User: The target is a DsbA family protein from Streptomyces: MNDASSPAALPQAPLVLDVWCELQCPDCHVALADLHALRARYGDRLDIRLRHFPLEKHKHAYAAAQAAEEAIEQGQGWPYVEAVLGRTDELAKQGEKLLVKVAGELGLDAEELDTALIDGRHLLIVDADQAEGKAIGVTGTPTYVIGGERLDGSKSQEGLRARIEEIADRLLAEADQRQ

The starting design is a 94-residue minibinder: SDYLIRNHDEFMRIIYKQLGPSTPEFLLELYEILDRMKDDDGFDDDFYDGDLRDLLDKFGFSRDDKETIVEIFRDRDFRRVMYEKLERYARRHQ

In silico complex, binder last:
Amino acid sequence: MNDASSPAALPQAPLVLDVWCELQCPDCHVALADLHALRARYGDRLDIRLRHFPLEKHKHAYAAAQAAEEAIEQGQGWPYVEAVLGRTDELAKQGEKLLVKVAGELGLDAEELDTALIDGRHLLIVDADQAEGKAIGVTGTPTYVIGGERLDGSKSQEGLRARIEEIADRLLAEADQRQ
Amino acid sequence: SDYLIRNHDEFMRIIYKQLGPSTPEFLLELYEILDRMKDDDGFDDDFYDGDLRDLLDKFGFSRDDKETIVEIFRDRDFRRVMYEKLERYARRHQ
């Protein structure tokens, strides 16, 4: 089942794709199609990780990032993030009310998510992600990092999936050759 | 409404930066202070900040952070919104 099914070798660590994202950002919503395609192409060999980068111009960005962390803790991180990204106009108007509503719609513990927004339990994680993003040159969302290369999708996402695939194919081929 | 959200974010960042995992204890005491200020008509423009200042001193906030928080709480709409959140919070932390 686990290590017993691989007696000669340990499972390889997946290739990491970090996505600096902000849940009130419409461009992050547009990016979901590419993320779905990348998951389908690489399966378990690619780990797509949400990294928070709240933009100061979006008044609900910090609350939404904290809500996403609570959804991650409750085991439905990406389903929650994708549901909120599909409703950025509603988020802009309703704020935390929408965030709690989406949690309920997904069958999460919406009361606990509301509690987490009140007590700030996830704020440190969000601030740490934003600080790391700034330190590596992230200036907008979505921004991708894979294989040490930063790809800024905040102005145009044209060609970025293809570039990510080129990097991933190269790195995975290199790993396969090292056997 | 924008200012209420920005003030809430500023307030929580100051609190969390200072207190981190001790934030729940502070929030429960803050609830008690706001509950004593509230009357049948809610909150009004009169704001005695002594109890809030004492709480902030108890938790070790700097002079600058204390003055920022007190100024945020001078707004009765902010006190009302914060009270509504803390009422739910306190109920859940029985």

How does it sit on the target?

Model: Every structure and outcome here is computed, and none comes from a binding experiment. From binder helix 1, Asp2 and Ile5 meet the target loop at Lys59 and His60, Arg13 pairs with target Asp127, and Tyr16 lies on target Gly120, Leu123 and Leu124. Leu27, in binder helix 2, touches target Asp119.

Binder helix 5 faces an acidic surface, its Lys85, Arg88 and Arg92 forming salt bridges with target Glu96, Glu111 and Asp114. Its Tyr89 rests on target Thr115, Ile118 and Asp119. Each mutant is compared with the template, meaning the best design so far.

User: What does L86P do? Binder Leu86, in helix 5, only grazes target Ile118.

Model: Predicted affinity falls sharply, and no reliable bound arrangement emerges. Proline lacks the backbone hydrogen that a helix needs, so it probably distorts helix 5 and displaces the neighbouring side chains.

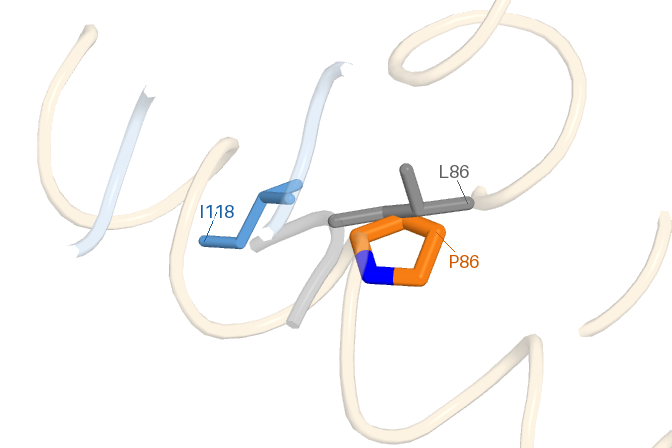
L86P is shown near target Ile118, with the old side chain gray, the new one orange and target residues blue. These views use one predicted model apiece and draw its polar contacts as dashes; the text follows the consensus of the predictions, so the two can differ.

User: And D2T/L27F? Binder Asp2 forms a salt bridge with target Lys59, and Leu27 leans on target Asp119.

Model: The pair is predicted to be tolerated, and the template stays. Thr2 loses the bridge, while Phe27 keeps the contact with Asp119. Binder Met12 and Arg88 gain packing and Tyr89 loses some, so small changes may cancel.

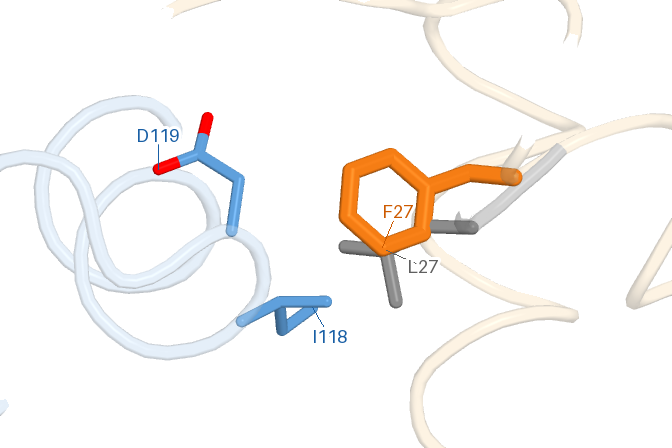
L27F is shown beside target Ile118 and Asp119.

User: What about Y16E/L86V? Binder Tyr16 covers target Gly120, Leu123 and Leu124, and Leu86 brushes target Ile118.

Model: This mutant comes out far behind. The binder sits differently, with Glu16 at target Ala131 and Lys134, and Val86 on target Leu124. A carboxylate probably suits the leucine patch poorly, and valine is less comfortable in helices than leucine, but the effects cannot be separated.

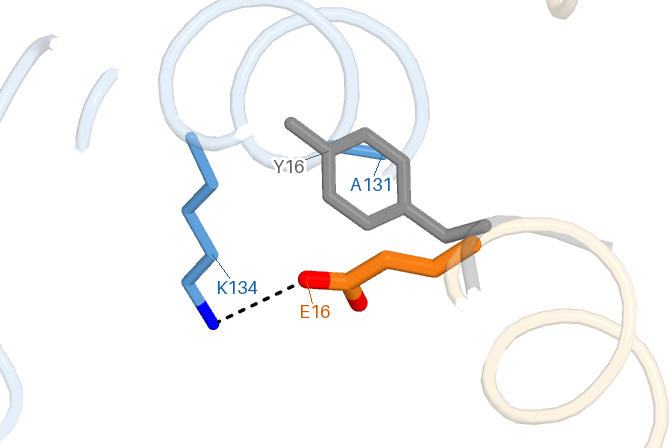
Y16E is shown with target Ala131 and Lys134, the old binder laid onto the new pose.

User: Thr23, in binder helix 2, makes faint contact with target Asp119. How does T23F fare?

Model: The modelled interface deteriorates. The binder shifts, Phe23 settles on target Ala128, and binder Asp2 stops packing against target Lys59. Accommodating the bulky ring seems to pull the binder out of place.

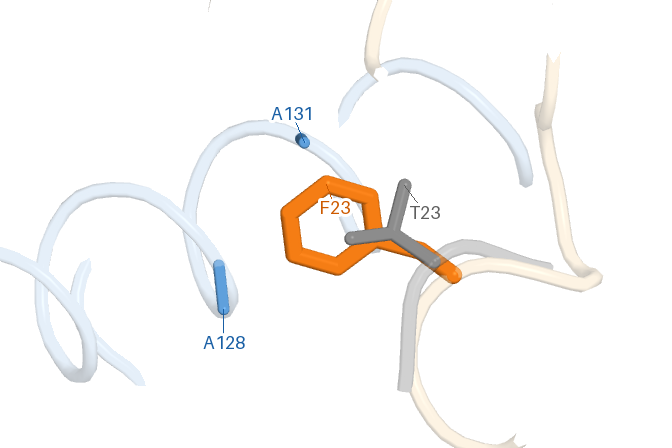
T23F is shown with target Ala128 and Ala131, the old binder overlaid on the new pose.

User: Binder Arg88 pairs with target Asp114. What happens with R88P?

Model: It is predicted to be severely damaging, and the binder cannot be placed with confidence. The swap removes a positive charge facing an acid and puts proline inside helix 5; both probably contribute.

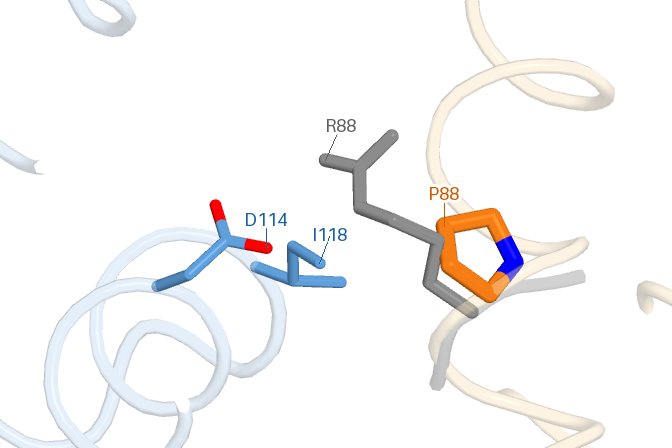
R88P is shown near target Asp114 and Ile118.

User: And M12L/R88K? It alters the same partner of target Asp114, along with binder Met12, which skims target Ile118, Asp119, Gly120 and Leu123 from helix 1.

Model: Predicted affinity is about level, so neither swap is kept. Lys88 preserves the salt bridge, Leu12 rests on target Gly120, and binder Asp2 loses its packing on target Lys59. Lysine appears able to supply the charge at position 88.

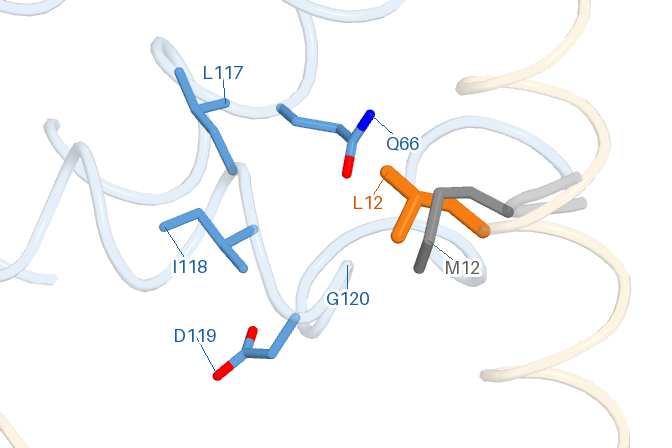
M12L is shown with target Gln66, Leu117, Ile118, Asp119 and Gly120.

User: What about I5M/Y16R? Binder Ile5 lies against target Lys59 and His60, and Tyr16 against the target's leucine patch.

Model: Predicted affinity falls steeply, with no dependable pose from which to read contacts. A charge at position 16 may again be unwelcome beside the leucines, although Met5 could share the blame.

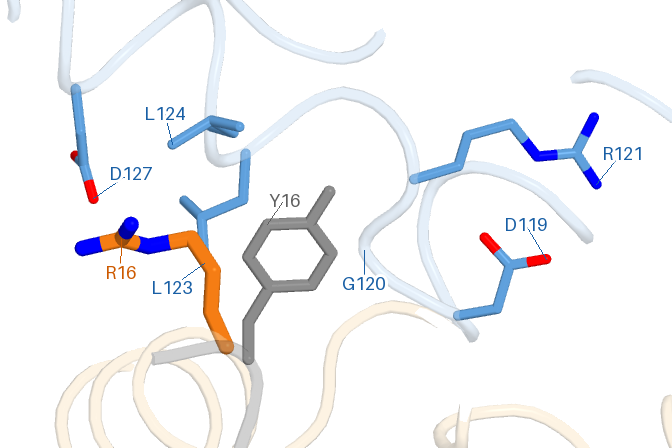
Y16R is laid onto the earlier design's pose, near target Gly120, Arg121, Leu123 and Leu124.

User: How does T23R/F78M do? Binder Thr23 grazes target Asp119, while Phe78, in helix 5, has no consistent target contact.

Model: It comes out ahead in the prediction and becomes the template. Neither new side chain holds a contact with the target, though binder Arg88 now packs against target Ile118. Helix 5 may settle differently, but the contacts do not really explain the gain or say which swap causes it.

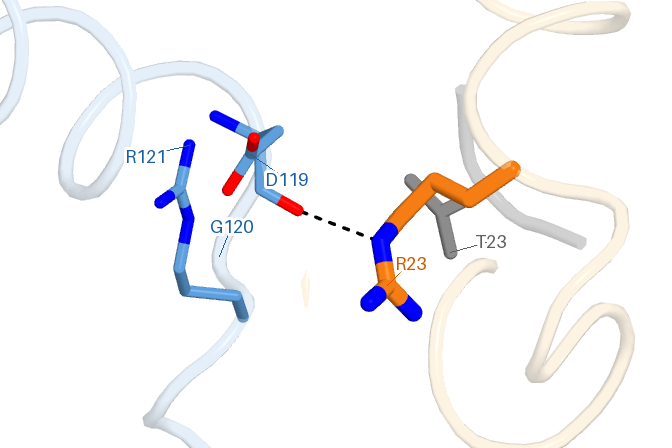
T23R is shown with target Asp119, Gly120 and Arg121.

User: What of D2W/R92N? Binder Asp2 pairs with target Lys59. Binder Arg92 bridges to target Glu111 and Asp114 and hydrogen-bonds to Thr115.

Model: This mutant falls behind in the prediction. Trp2 spreads over target Lys57, His58 and Lys59. Asn92 still touches Glu111 and bonds to Thr115, but the salt bridges at both swapped positions are gone, which is the likely cost.

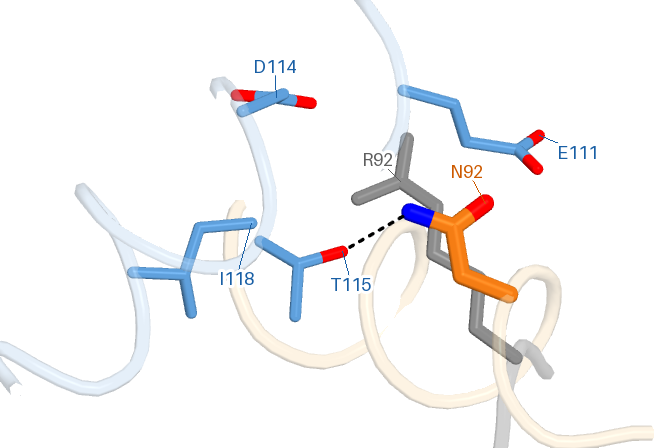
R92N is shown facing target Glu111, Asp114, Thr115 and Ile118.

User: And I5T/L86R? In this template, binder Ile5 rests on target Lys59, and Leu86 just reaches target Ile118.

Model: The modelled interface deteriorates badly. Thr5 hardly meets Lys59 and Arg86 finds no lasting partner, although binder Arg88 gains packing on target Asp114. Leu86 may support the binder's own fold, a role ill suited to a charged residue, but its effect is not isolated here.

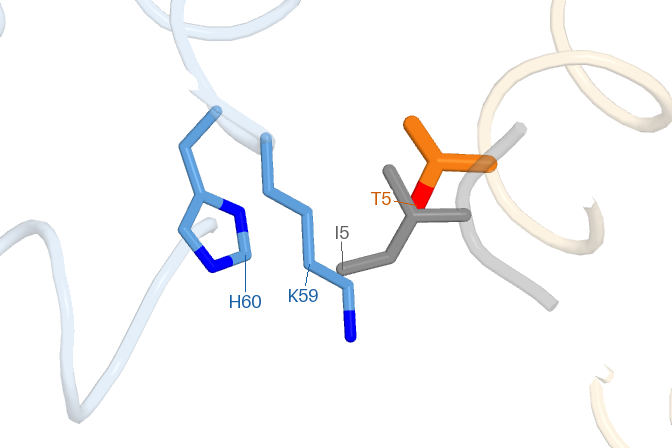
I5T is shown beside target Lys59 and His60.

User: What does R92N do alone, given that arginine's links to target Glu111, Asp114 and Thr115?

Model: There is a large fall in predicted affinity. Asn92 merely touches Glu111, and binder Asp2 loses packing on target Lys59. A short, neutral amide apparently cannot replace a long cation between acids. The milder loss with D2W/R92N suggests that Trp2 partly compensates there.

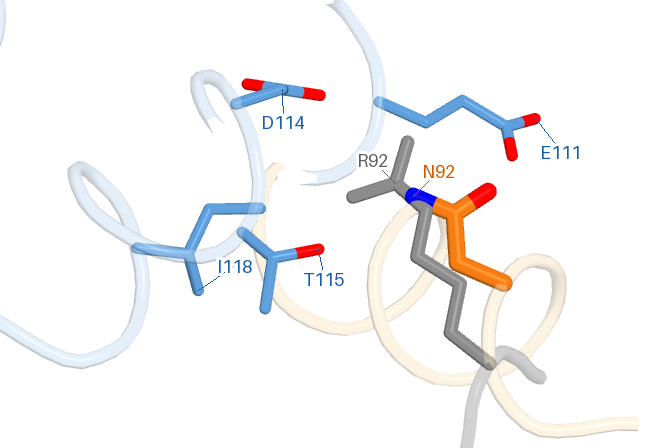
R92N is shown on its own with target Glu111, Asp114, Thr115 and Ile118.

User: Binder Tyr16 now packs only against target Leu124. What about Y16Q?

Model: Predicted affinity rises, and Y16Q joins the template. Gln16 lies against target Gly120 and Leu124 and hydrogen-bonds to the backbone of target Asp119. A slimmer, uncharged side chain probably fits this spot better than the ring, with the hydrogen bond as one possible contribution.

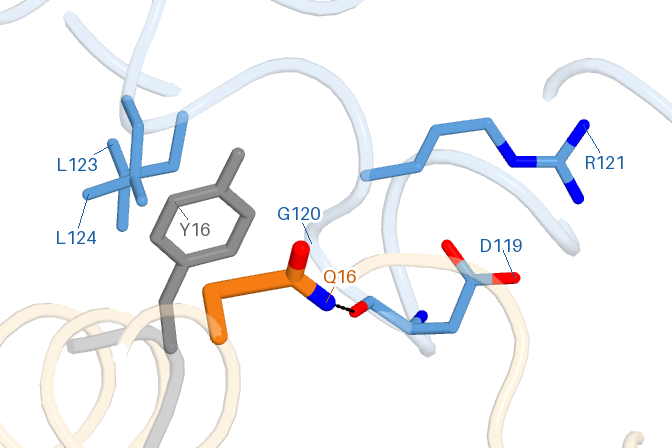
Y16Q is shown with target Asp119, Gly120, Arg121, Leu123 and Leu124.

User: How about D9L/R88Y? Asp9, in binder helix 1, lightly touches target Tyr62 and Leu123. Binder Arg88 pairs with target Asp114 and leans on Ile118.

Model: The combination is predicted to be very damaging. Leu9 packs against Tyr62 and Leu123, and Tyr88 against Asp114 and Ile118, but the binder shifts. The bridge from position 88 disappears, and binder Arg92 loses its hold on target Asp114 and Thr115. Added packing seems a poor exchange for that polar network.

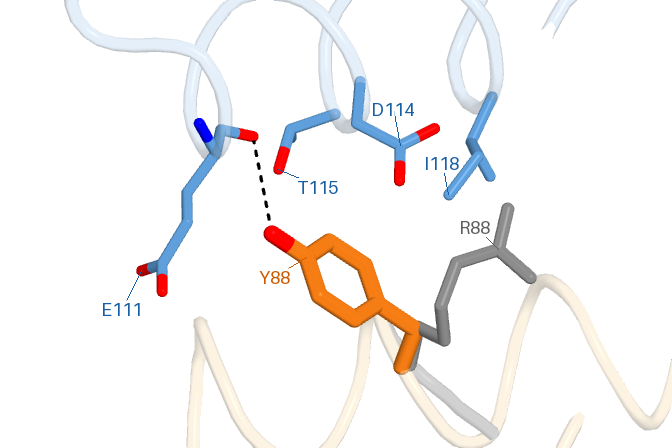
R88Y is shown with target Glu111, Asp114, Thr115 and Ile118.

User: And I5A/M12V? Binder Ile5 contacts target Lys59, and Met12 now rests on target Asp119.

Model: Predicted affinity hardly moves, and the template is unchanged. Ala5 only brushes target Lys59 and His60, while Val12 meets target Asp119 and Gly120. Binder His8 and Asp9 gain contacts with target Ile118 and Tyr62 respectively, perhaps offsetting the loss at position 5.

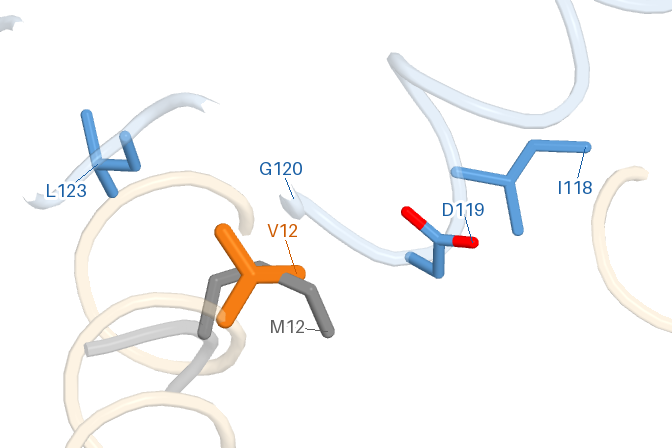
M12V is shown with target Ile118, Asp119, Gly120 and Leu123.

User: What does R88Y do by itself, replacing the arginine at target Asp114 and Ile118?

Model: It lands far behind in the prediction, with no trustworthy placement of the binder. This swap is therefore enough for a large loss without D9L. Since the mutant carrying Lys88 holds level, a flexible, positive side chain seems to be what matters.

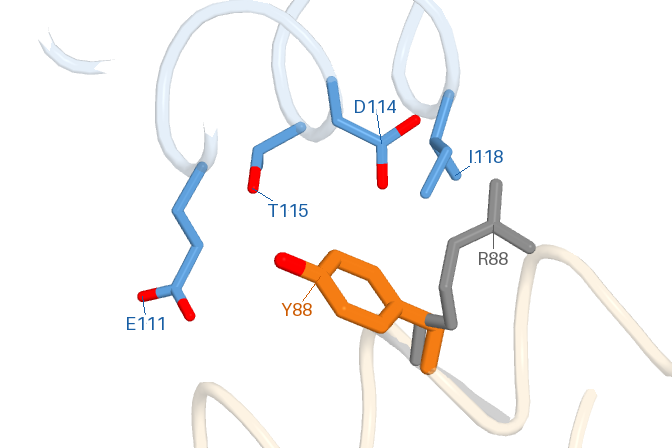
R88Y is laid onto the earlier design's pose, near target Glu111, Asp114, Thr115 and Ile118.

User: What about I5N/Q16L? Binder Ile5 touches target Lys59, while Gln16 bonds to the target backbone at Asp119 and contacts Gly120 and Leu124.

Model: These swaps are predicted to be tolerated, but are not carried forward. Asn5 hydrogen-bonds to the backbone of Lys59, and Leu16 covers target Gly120, Leu123 and Leu124. The glutamine's hydrogen bond thus looks replaceable, whether by nonpolar packing or by the new bond from Asn5.

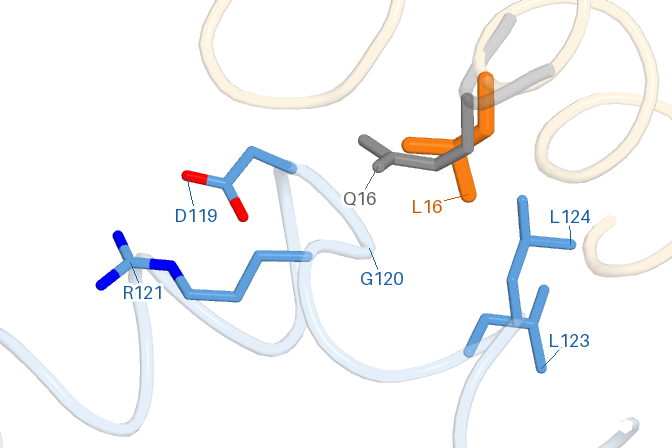
Q16L is shown with target Asp119, Gly120, Arg121, Leu123 and Leu124.

User: And I15V/R23T? Neither Ile15, in binder helix 1, nor Arg23 keeps a regular contact with the target.

Model: The modelled interface improves, making this mutant the template. Val15 has no steady target partner either, and the restored Thr23 grazes target Asp119. Binder Tyr89 gains packing and a hydrogen bond with Asp119, possibly through a small adjustment between helices. Neither swap can take sole credit, though Arg23 is evidently dispensable.

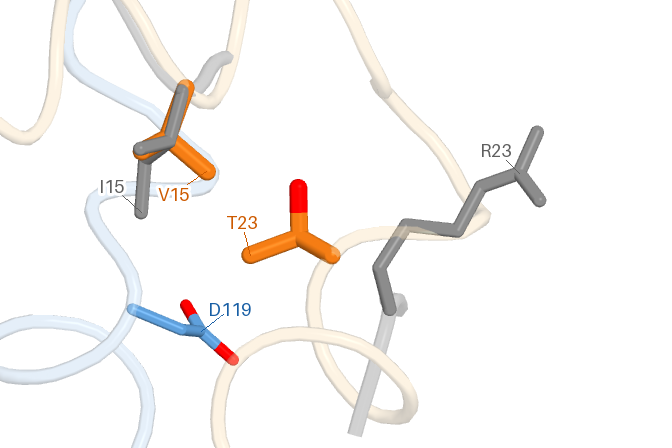
R23T and I15V are shown with target Asp119.

User: Which design is best overall?

Model: The one that differs from the start by I15V/Y16Q/F78M: SDYLIRNHDEFMRIVQKQLGPSTPEFLLELYEILDRMKDDDGFDDDFYDGDLRDLLDKFGFSRDDKETIVEIFRDRDMRRVMYEKLERYARRHQ

Its predicted affinity is far above that of the starting design, and its interface is modelled with confidence.

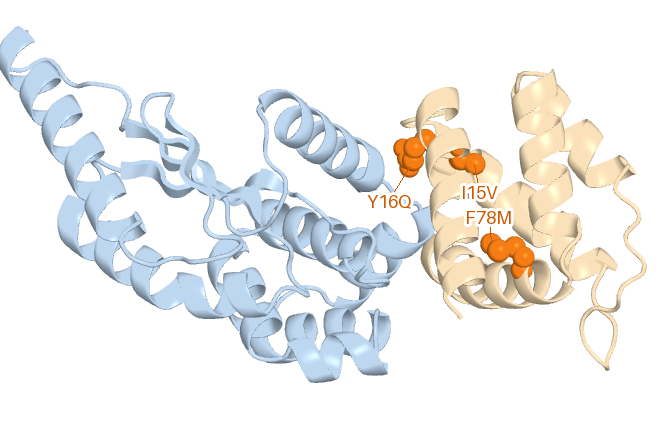
The whole final complex is shown with the target pale blue, the binder pale orange and the side chains that differ from the start as orange spheres.

User: So what does this target want from a binder?

Model: The predictions favor an intact helix 5 that presents long, positive side chains to the target's acids. Binder Arg92 spans target Glu111 and Asp114, and arginine or lysine at position 88 pairs with Asp114. Binder Lys85 at target Glu96 and Tyr89 at target Thr115, Ile118 and Asp119 complete that face, though neither is varied here.

On binder helix 1, they favor a medium-sized, uncharged residue at position 16 beside target Gly120 and Leu124: glutamine, or leucine when accompanied by Asn5. In the best design, binder His8 also bonds to the backbone of target Ile118, Arg13 pairs with target Asp127, and Lys17 rests on target Leu124. Binder positions 2, 5, 12 and 27 accept some variety, while any benefit from Val15 and Met78 appears indirect.

The predictions argue against proline in helix 5, neutral replacements at positions 88 and 92, and a bulky ring at 23. Less certainly, because those swaps come in pairs, they also disfavor a charge at position 16 and the loss of Leu86.